# Recognition of a Sulfitobacter response regulator by a minibinder

The target is a response regulator from an unclassified Sulfitobacter, possibly a single domain of it.

Target sequence: MTTDTLPEEIDGFLAAGMQGCLIKPLRTTMLRDILGRLDDFKQGQGEDIPLIDGDILLELYAVMERSAFVELLVQVVDEIEGARAQVSQYVSNNSYEQLARCAHKVAGSAAVVGASELQQAAAALETAAKVTGRATVVERFSAFDAKAVETAPVLREYRHGL

Starting minibinder: MIEKLEKILEEGPDNRELLIKAMDELLKEVKENYPDAYSFYSSLKILLKFAKKSKNPETLASFLRLVLRRFKYFIERRSN

The two are predicted to dock like this:
Amino acid sequence: MTTDTLPEEIDGFLAAGMQGCLIKPLRTTMLRDILGRLDDFKQGQGEDIPLIDGDILLELYAVMERSAFVELLVQVVDEIEGARAQVSQYVSNNSYEQLARCAHKVAGSAAVVGASELQQAAAALETAAKVTGRATVVERFSAFDAKAVETAPVLREYRHGL
Amino acid sequence: MIEKLEKILEEGPDNRELLIKAMDELLKEVKENYPDAYSFYSSLKILLKFAKKSKNPETLASFLRLVLRRFKYFIERRSN
Repeated sequence: MTTDTLPEEIDGFLAAGMQGCLIKPLRTTMLRDILGRLDDFKQGQGEDIPLIDGDILLELYAVMERSAFVELLVQVVDEIEGARAQVSQYVSNNSYEQLARCAHKVAGSAAVVGASELQQAAAALETAAKVTGRATVVERFSAFDAKAVETAPVLREYRHGL
Repeated sequence: MIEKLEKILEEGPDNRELLIKAMDELLKEVKENYPDAYSFYSSLKILLKFAKKSKNPETLASFLRLVLRRFKYFIERRSN
């Protein structure tokens, strides 16, 4: 039983601070089942940080009306997919100021929905663009792009399952 | 800051203008006191943008409780 932190309190306890989960228990249960299947896949790989922190996403769903939640997911997916092309171009052109701004925005969008691996990769790319040389930027771009490719379909699947 | 926002939630959870002001103050607090926390700040901006679309003060209060909880967690992790 996981408790004591923001995502864990939603998952492990129906504490007084988790009223959103109590208000929409059927929807929360359905999303938890979907996330549980995805988490089982990722956890079998021994990773420290999940692709999607399901507790963060469920917390949003419990608070937001369905249409607003879907709109948020659409916005995040669109930003991820659009950023892939922009980031690739900025890396190719050594446009590091623009690269850092784009990575910064994606990291924020990823954080909102609990896309923890993409968030970390985007933050690392932003840092590389600001303070390091091209070799590090190219390496961090590759990691960022791989996580974006992996993350966007998962978020899209949640949207369609609603 | 946390205590101030909790008091606002306790005393004025149906006051849309007060709740919006509280959200803006939290965003400013993060920008000024945690400037290296780029993705956290950006995530708060996105959440508050969506919260401000709601006309229902109860929904706004729920969003403020959510972002305040995320802020408390953020502070706790940085203290380690």

All structures here are computer models, and all effects on binding are predicted from them rather than measured.

## Arginine on helix 4, serines on helix 3

If R70I is introduced, the predicted result is weaker binding. Binder Arg70 forms a salt bridge with target Glu59, which isoleucine cannot do. The mutant has no reliable modelled placement, so the lost charge is only a likely cause. The starting design remains the reference, the basis for each mutant until one outranks it.

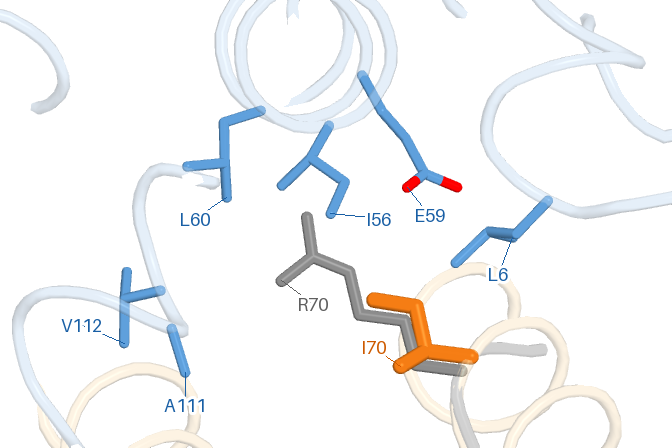
R70I, overlaid on the reference pose near target Glu59 and Val112, with the old side chain gray, the new one orange and target residues blue. Only one of the repeated predictions is pictured each time, with dashes for its possible hydrogen bonds; the discussion ignores those that don't recur across predictions.

With S43V, the binder is predicted to hold the target more loosely. Binder Ser43 grazes target Gly108, Ala111 and Val112. A branched side chain may fit poorly so close to the target helix, though the mutant's position is too uncertain to show this.

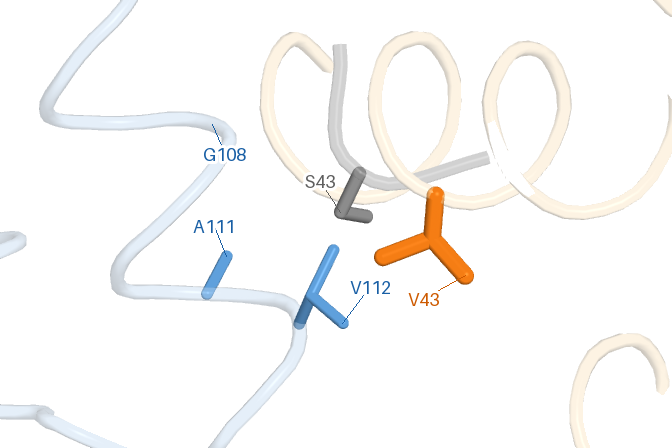
S43V, overlaid on the reference pose beside target Gly108, Ala111 and Val112.

Modelling Y38F/S39E/S42F suggests poorer binding. In the reference, binder Tyr38 rests against target His104 and Glu126, while binder Ser39 and Ser42 hydrogen-bond to target Gln119 and His104, respectively. All three hydroxyls go at once and no dependable pose emerges, so no single substitution can be blamed.

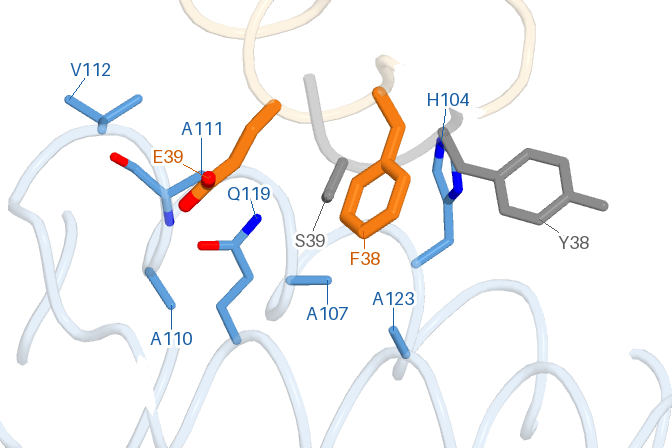
S39E and Y38F, overlaid on the reference pose near target His104, Ala107 and Gln119.

## Around target Val63, His104 and Val112

If S62G is introduced, binding is expected to improve. Serine and glycine at this helix 4 position both merely brush target Val63, so the contacts do not explain the gain. The mutant becomes the reference.

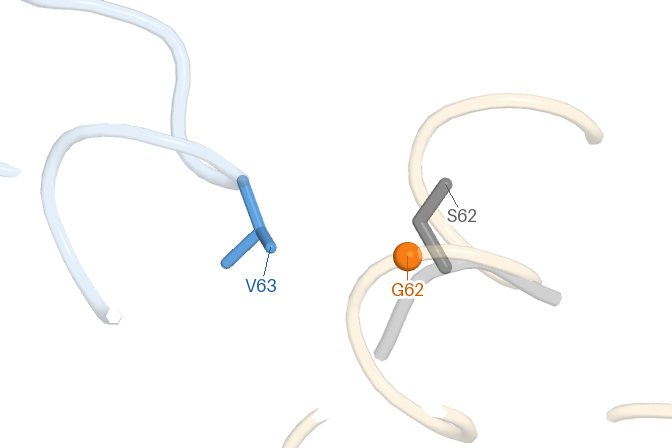
S62G beside target Val63.

With S42K, the computed binding is looser. Binder Ser42 hydrogen-bonds to target His104, whereas lysine only skims target Glu79, Lys105 and Ser109, and binder Ile46 loses its packing against Ser109. The site appears to suit a short polar group better than a long charged one. Ser42 stays.

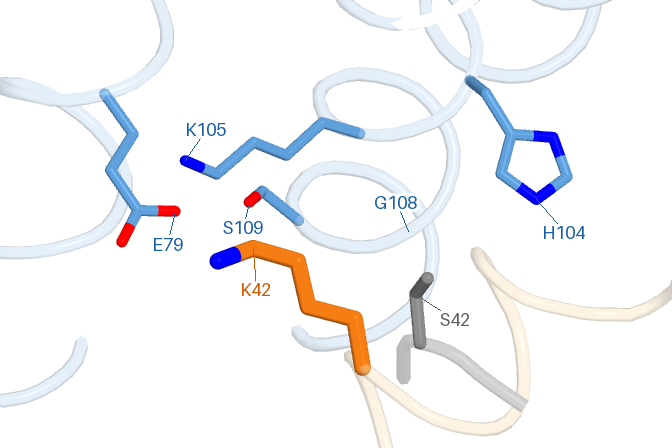
S42K among target Glu79, His104, Lys105 and Ser109.

Evaluating Y38F/K49R/E58V yields a prediction of poorer binding. Binder Phe38 still lies against target His104, Arg49 adds only a glancing contact with target Glu79, and binder position 58 remains unengaged. Elsewhere, binder Ser39 and Phe63 lose their packing against target Ala107 and Val63, respectively, which may account for the decline. None of the three is kept.

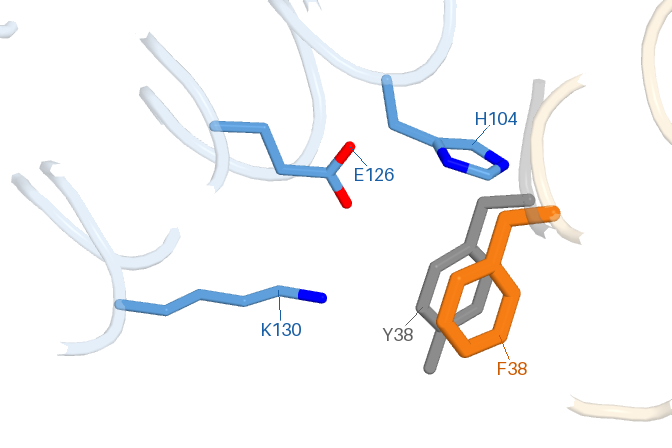
Y38F near target His104, Glu126 and Lys130.

If S43Y/K49E/F63Q is introduced, the prediction is a large impairment. In the reference, binder Ser43 sits against target Gly108, Lys49 grazes target Gln75, and Phe63 covers target Val63 and Met64. Tyrosine could crowd the first site and glutamine weaken the hydrophobic packing at the last, but the mutant cannot be placed with confidence. It is dropped.

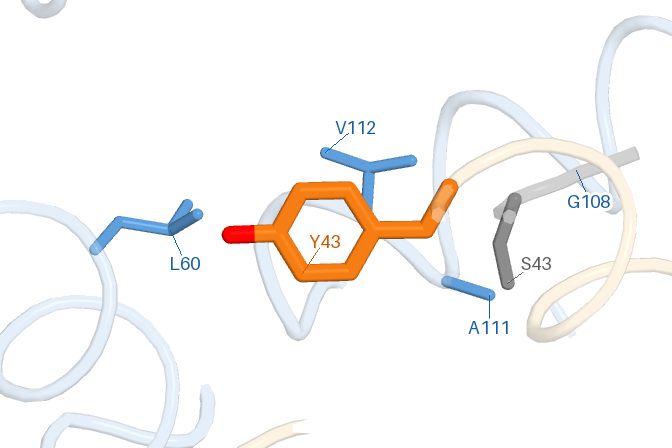
S43Y, overlaid on the reference pose near target Gly108, Ala111 and Val112.

Carrying L47F, the binder is expected to bind more loosely. Its Leu47 meets target Val112, and phenylalanine reaches target Leu60 as well, but binder Arg70 loses a hydrogen bond to the Val112 backbone. The ring seems to gain packing at the expense of a neighbouring polar contact. Leu47 stays.

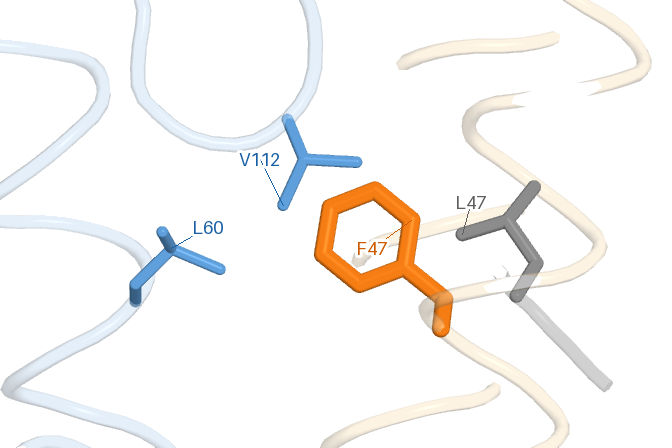
L47F against target Leu60 and Val112.

Modelling E25M/I46M/K49G suggests essentially unchanged binding. Binder Met46 keeps isoleucine's contacts with target Ser109 and Val112 and adds Leu72, Gln75 and Val76. Binder Gly49 gives up a faint touch on Gln75, and position 25 has no lasting contact either way. The wider packing brings no net benefit in this combination, and the reference stands.

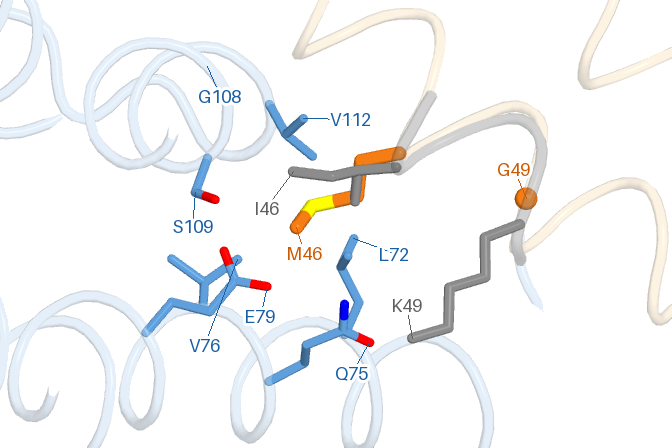
I46M and K49G near target Leu72, Gln75, Val76 and Val112.

## The flanks and periphery of the interface

If K52Y/T59E is introduced, a large improvement in binding is predicted. Where binder Thr59 only brushes target Val63, the new glutamate lies against target Met64 and Glu65 and hydrogen-bonds to the Glu65 backbone, despite the nearby like charge. Binder Asn56 also gains a hydrogen bond to Glu65. Binder position 52 has no steady contact before or after, so T59E is the likelier contributor, though it is not tested alone. Both substitutions enter the reference.

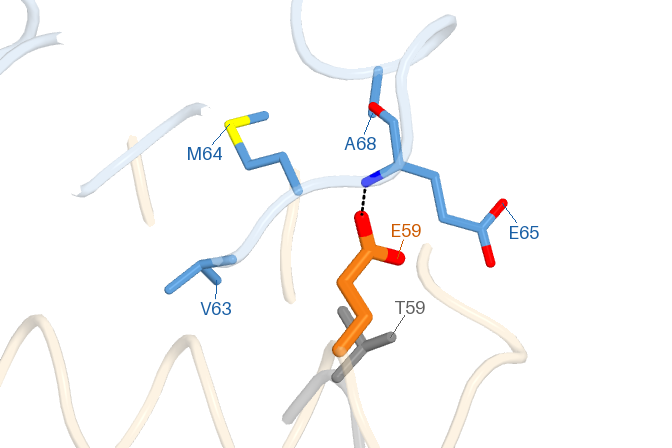
T59E beside target Val63, Met64 and Glu65.

With S39I, the binder is predicted to grip more tightly. Its Ser39 rests on target Ala107, while isoleucine spans both Ala107 and Ala123. These alanines plausibly offer a nonpolar patch that a larger aliphatic group covers better. Ile39 is carried forward.

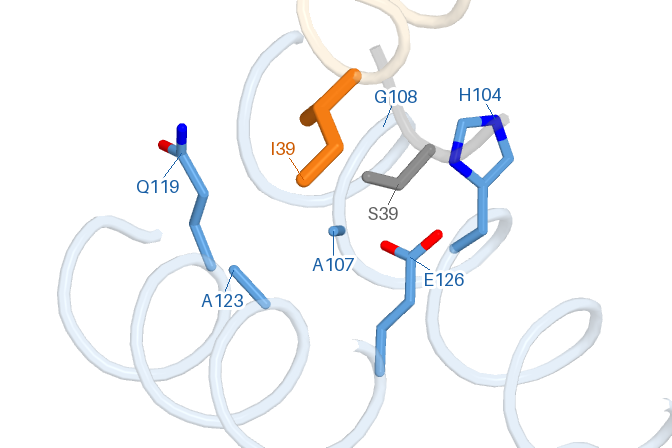
S39I near target Ala107, Gln119 and Ala123.

Calculations on S42T/E59W suggest much poorer binding. Binder Thr42 preserves the hydrogen bond to target His104 and adds contact with Gly108. Binder Trp59 spreads over target Leu6, Val63, Met64 and Glu65, but the hydrogen bonds from binder positions 56 and 59 to Glu65 vanish, as does the packing of binder Leu66 against target Leu60. Added surface apparently fails to offset these losses, and the mutant is set aside.

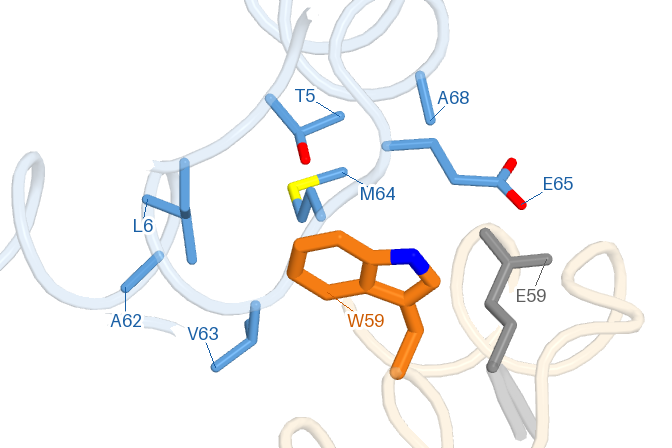
E59W among target Leu6, Val63, Met64 and Glu65.

If K7R is introduced, no appreciable change in binding is expected. Neither side chain at this position on binder helix 1 makes steady contact with the target, and the reference keeps Lys7.

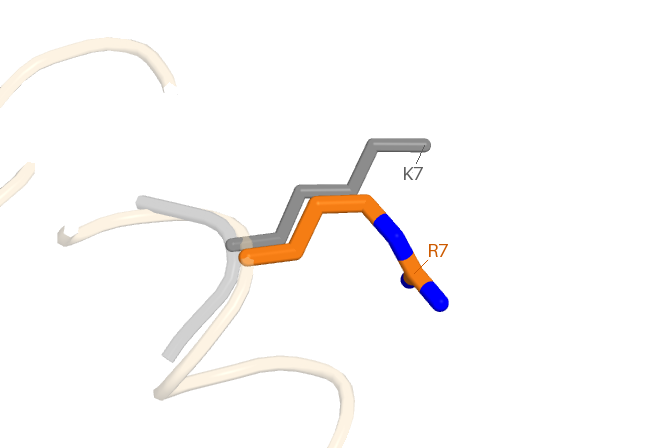
K7R, with no target residue near enough to be drawn.

With I39E/K53M/G62A, the modelled binding is far looser. Binder Glu39 trades contact with target Ala123 for packing and a hydrogen bond with Gln119, Met53 forfeits the salt bridge to target Glu71, and Ala62 presses on target Val63. Binder Tyr38 and Lys49 gain hydrogen bonds, but Asn56 loses its bond to target Glu65 and binder Glu59 its packing against target Met64. Any of the three substitutions may contribute, and none is kept.

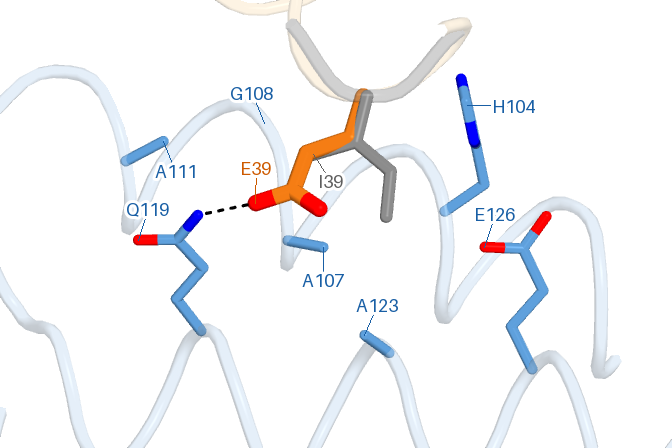
I39E near target Ala107, Gln119 and Ala123.

## The hydrophobic centre and its charged border

Modelling I46V/R69Q suggests poorer binding. Binder Ile46 covers target Gly108, Ser109 and Val112, of which the shorter valine retains only Val112. Binder Gln69 cannot maintain arginine's salt bridge to target Glu59, and the hydrogen bond from binder Ser42 to target His104 also goes. Lost packing and lost charge are both plausible causes. The reference holds.

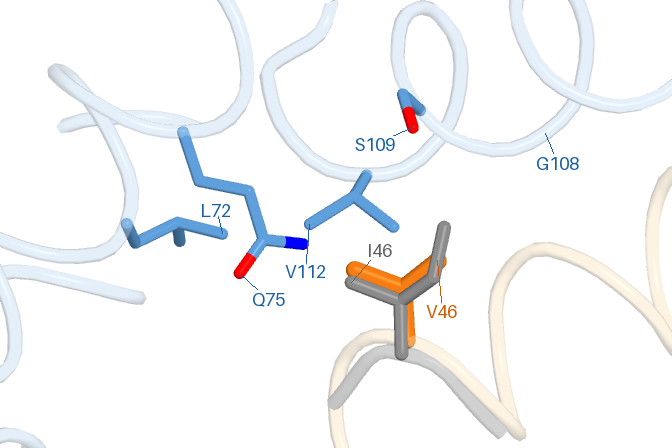
I46V facing target Gly108, Ser109 and Val112.

If G62W/F63M is introduced, binding is predicted to suffer. Binder Trp62 settles against target Val63, which glycine scarcely reaches, but binder Met63 only skims the target Val63 and Met64 surface that phenylalanine covers. Shifting the aromatic bulk by one position seems a poor exchange, and it is not adopted.

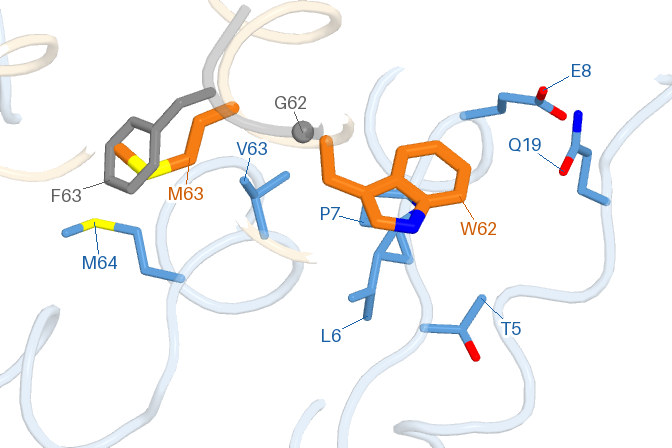
G62W and F63M near target Leu6, Val63 and Met64.

With Y38K/K53R/L66V, the binder is expected to bind more tightly. Its Lys38 only grazes target His104, where tyrosine lies against both His104 and Glu126, and its Arg53 preserves the salt bridge to target Glu71. Binder Val66 keeps contact with target Glu59 and Val63 but releases Leu60, which binder Leu47 now reaches. Binder Phe50 and Phe63 each lose some packing, so the contacts do not readily explain the gain. All three substitutions are retained.

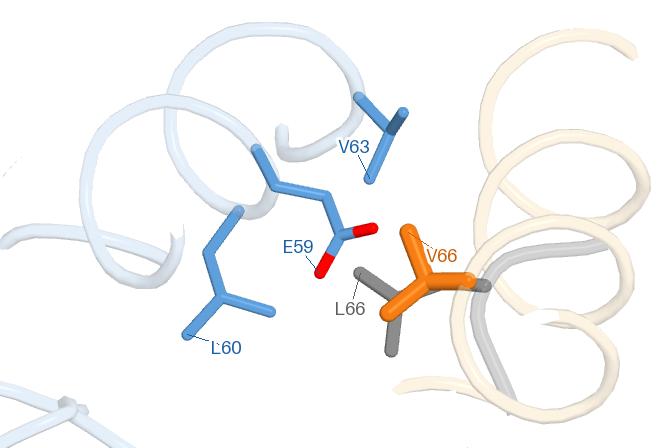
L66V beside target Glu59, Leu60 and Val63.

## What the target asks of a binder

The best design carries Y38K/S39I/K52Y/K53R/T59E/S62G/L66V. It is predicted to bind far better than the starting design, and its interface is modelled with confidence.

Final sequence: MIEKLEKILEEGPDNRELLIKAMDELLKEVKENYPDAKIFYSSLKILLKFAYRSKNPEELAGFLRVVLRRFKYFIERRSN

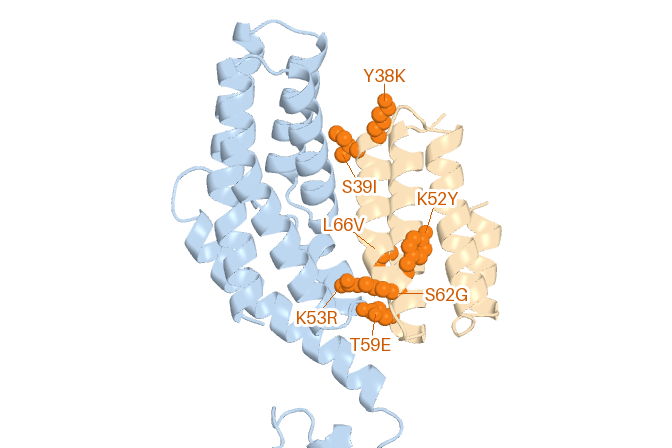
The final complex, with the target pale blue, the binder pale orange and side chains that differ from the start as orange spheres.

The predictions favor a hydrophobic centre built from binder helices 3 and 4. Ile46 and Leu47 meet target Val112, Phe50 covers target Met64, Ala68, Glu71 and Leu72, Phe63 rests on target Met64, and Val66 meets target Val63. On one flank, they favor aliphatic Ile39 over target Ala107 and Ala123, with a small hydroxyl side chain at binder position 42 for target His104.

The favored polar contacts address the target's glutamates. Binder Arg69 and Arg70 pair with target Glu59, a basic residue at binder position 53 pairs with target Glu71, and binder Asn56 and Glu59 hydrogen-bond to target Glu65.

On the binder, the predictions disfavor Lys42, Val43, Phe47 and Ile70 individually. They prefer glycine to serine at position 62, while the evidence against Glu39, Trp59, Ala62, Trp62 and replacements of Phe63 comes only from combined substitutions. Throughout, extra contact surface tends not to pay when it costs an existing hydrogen bond.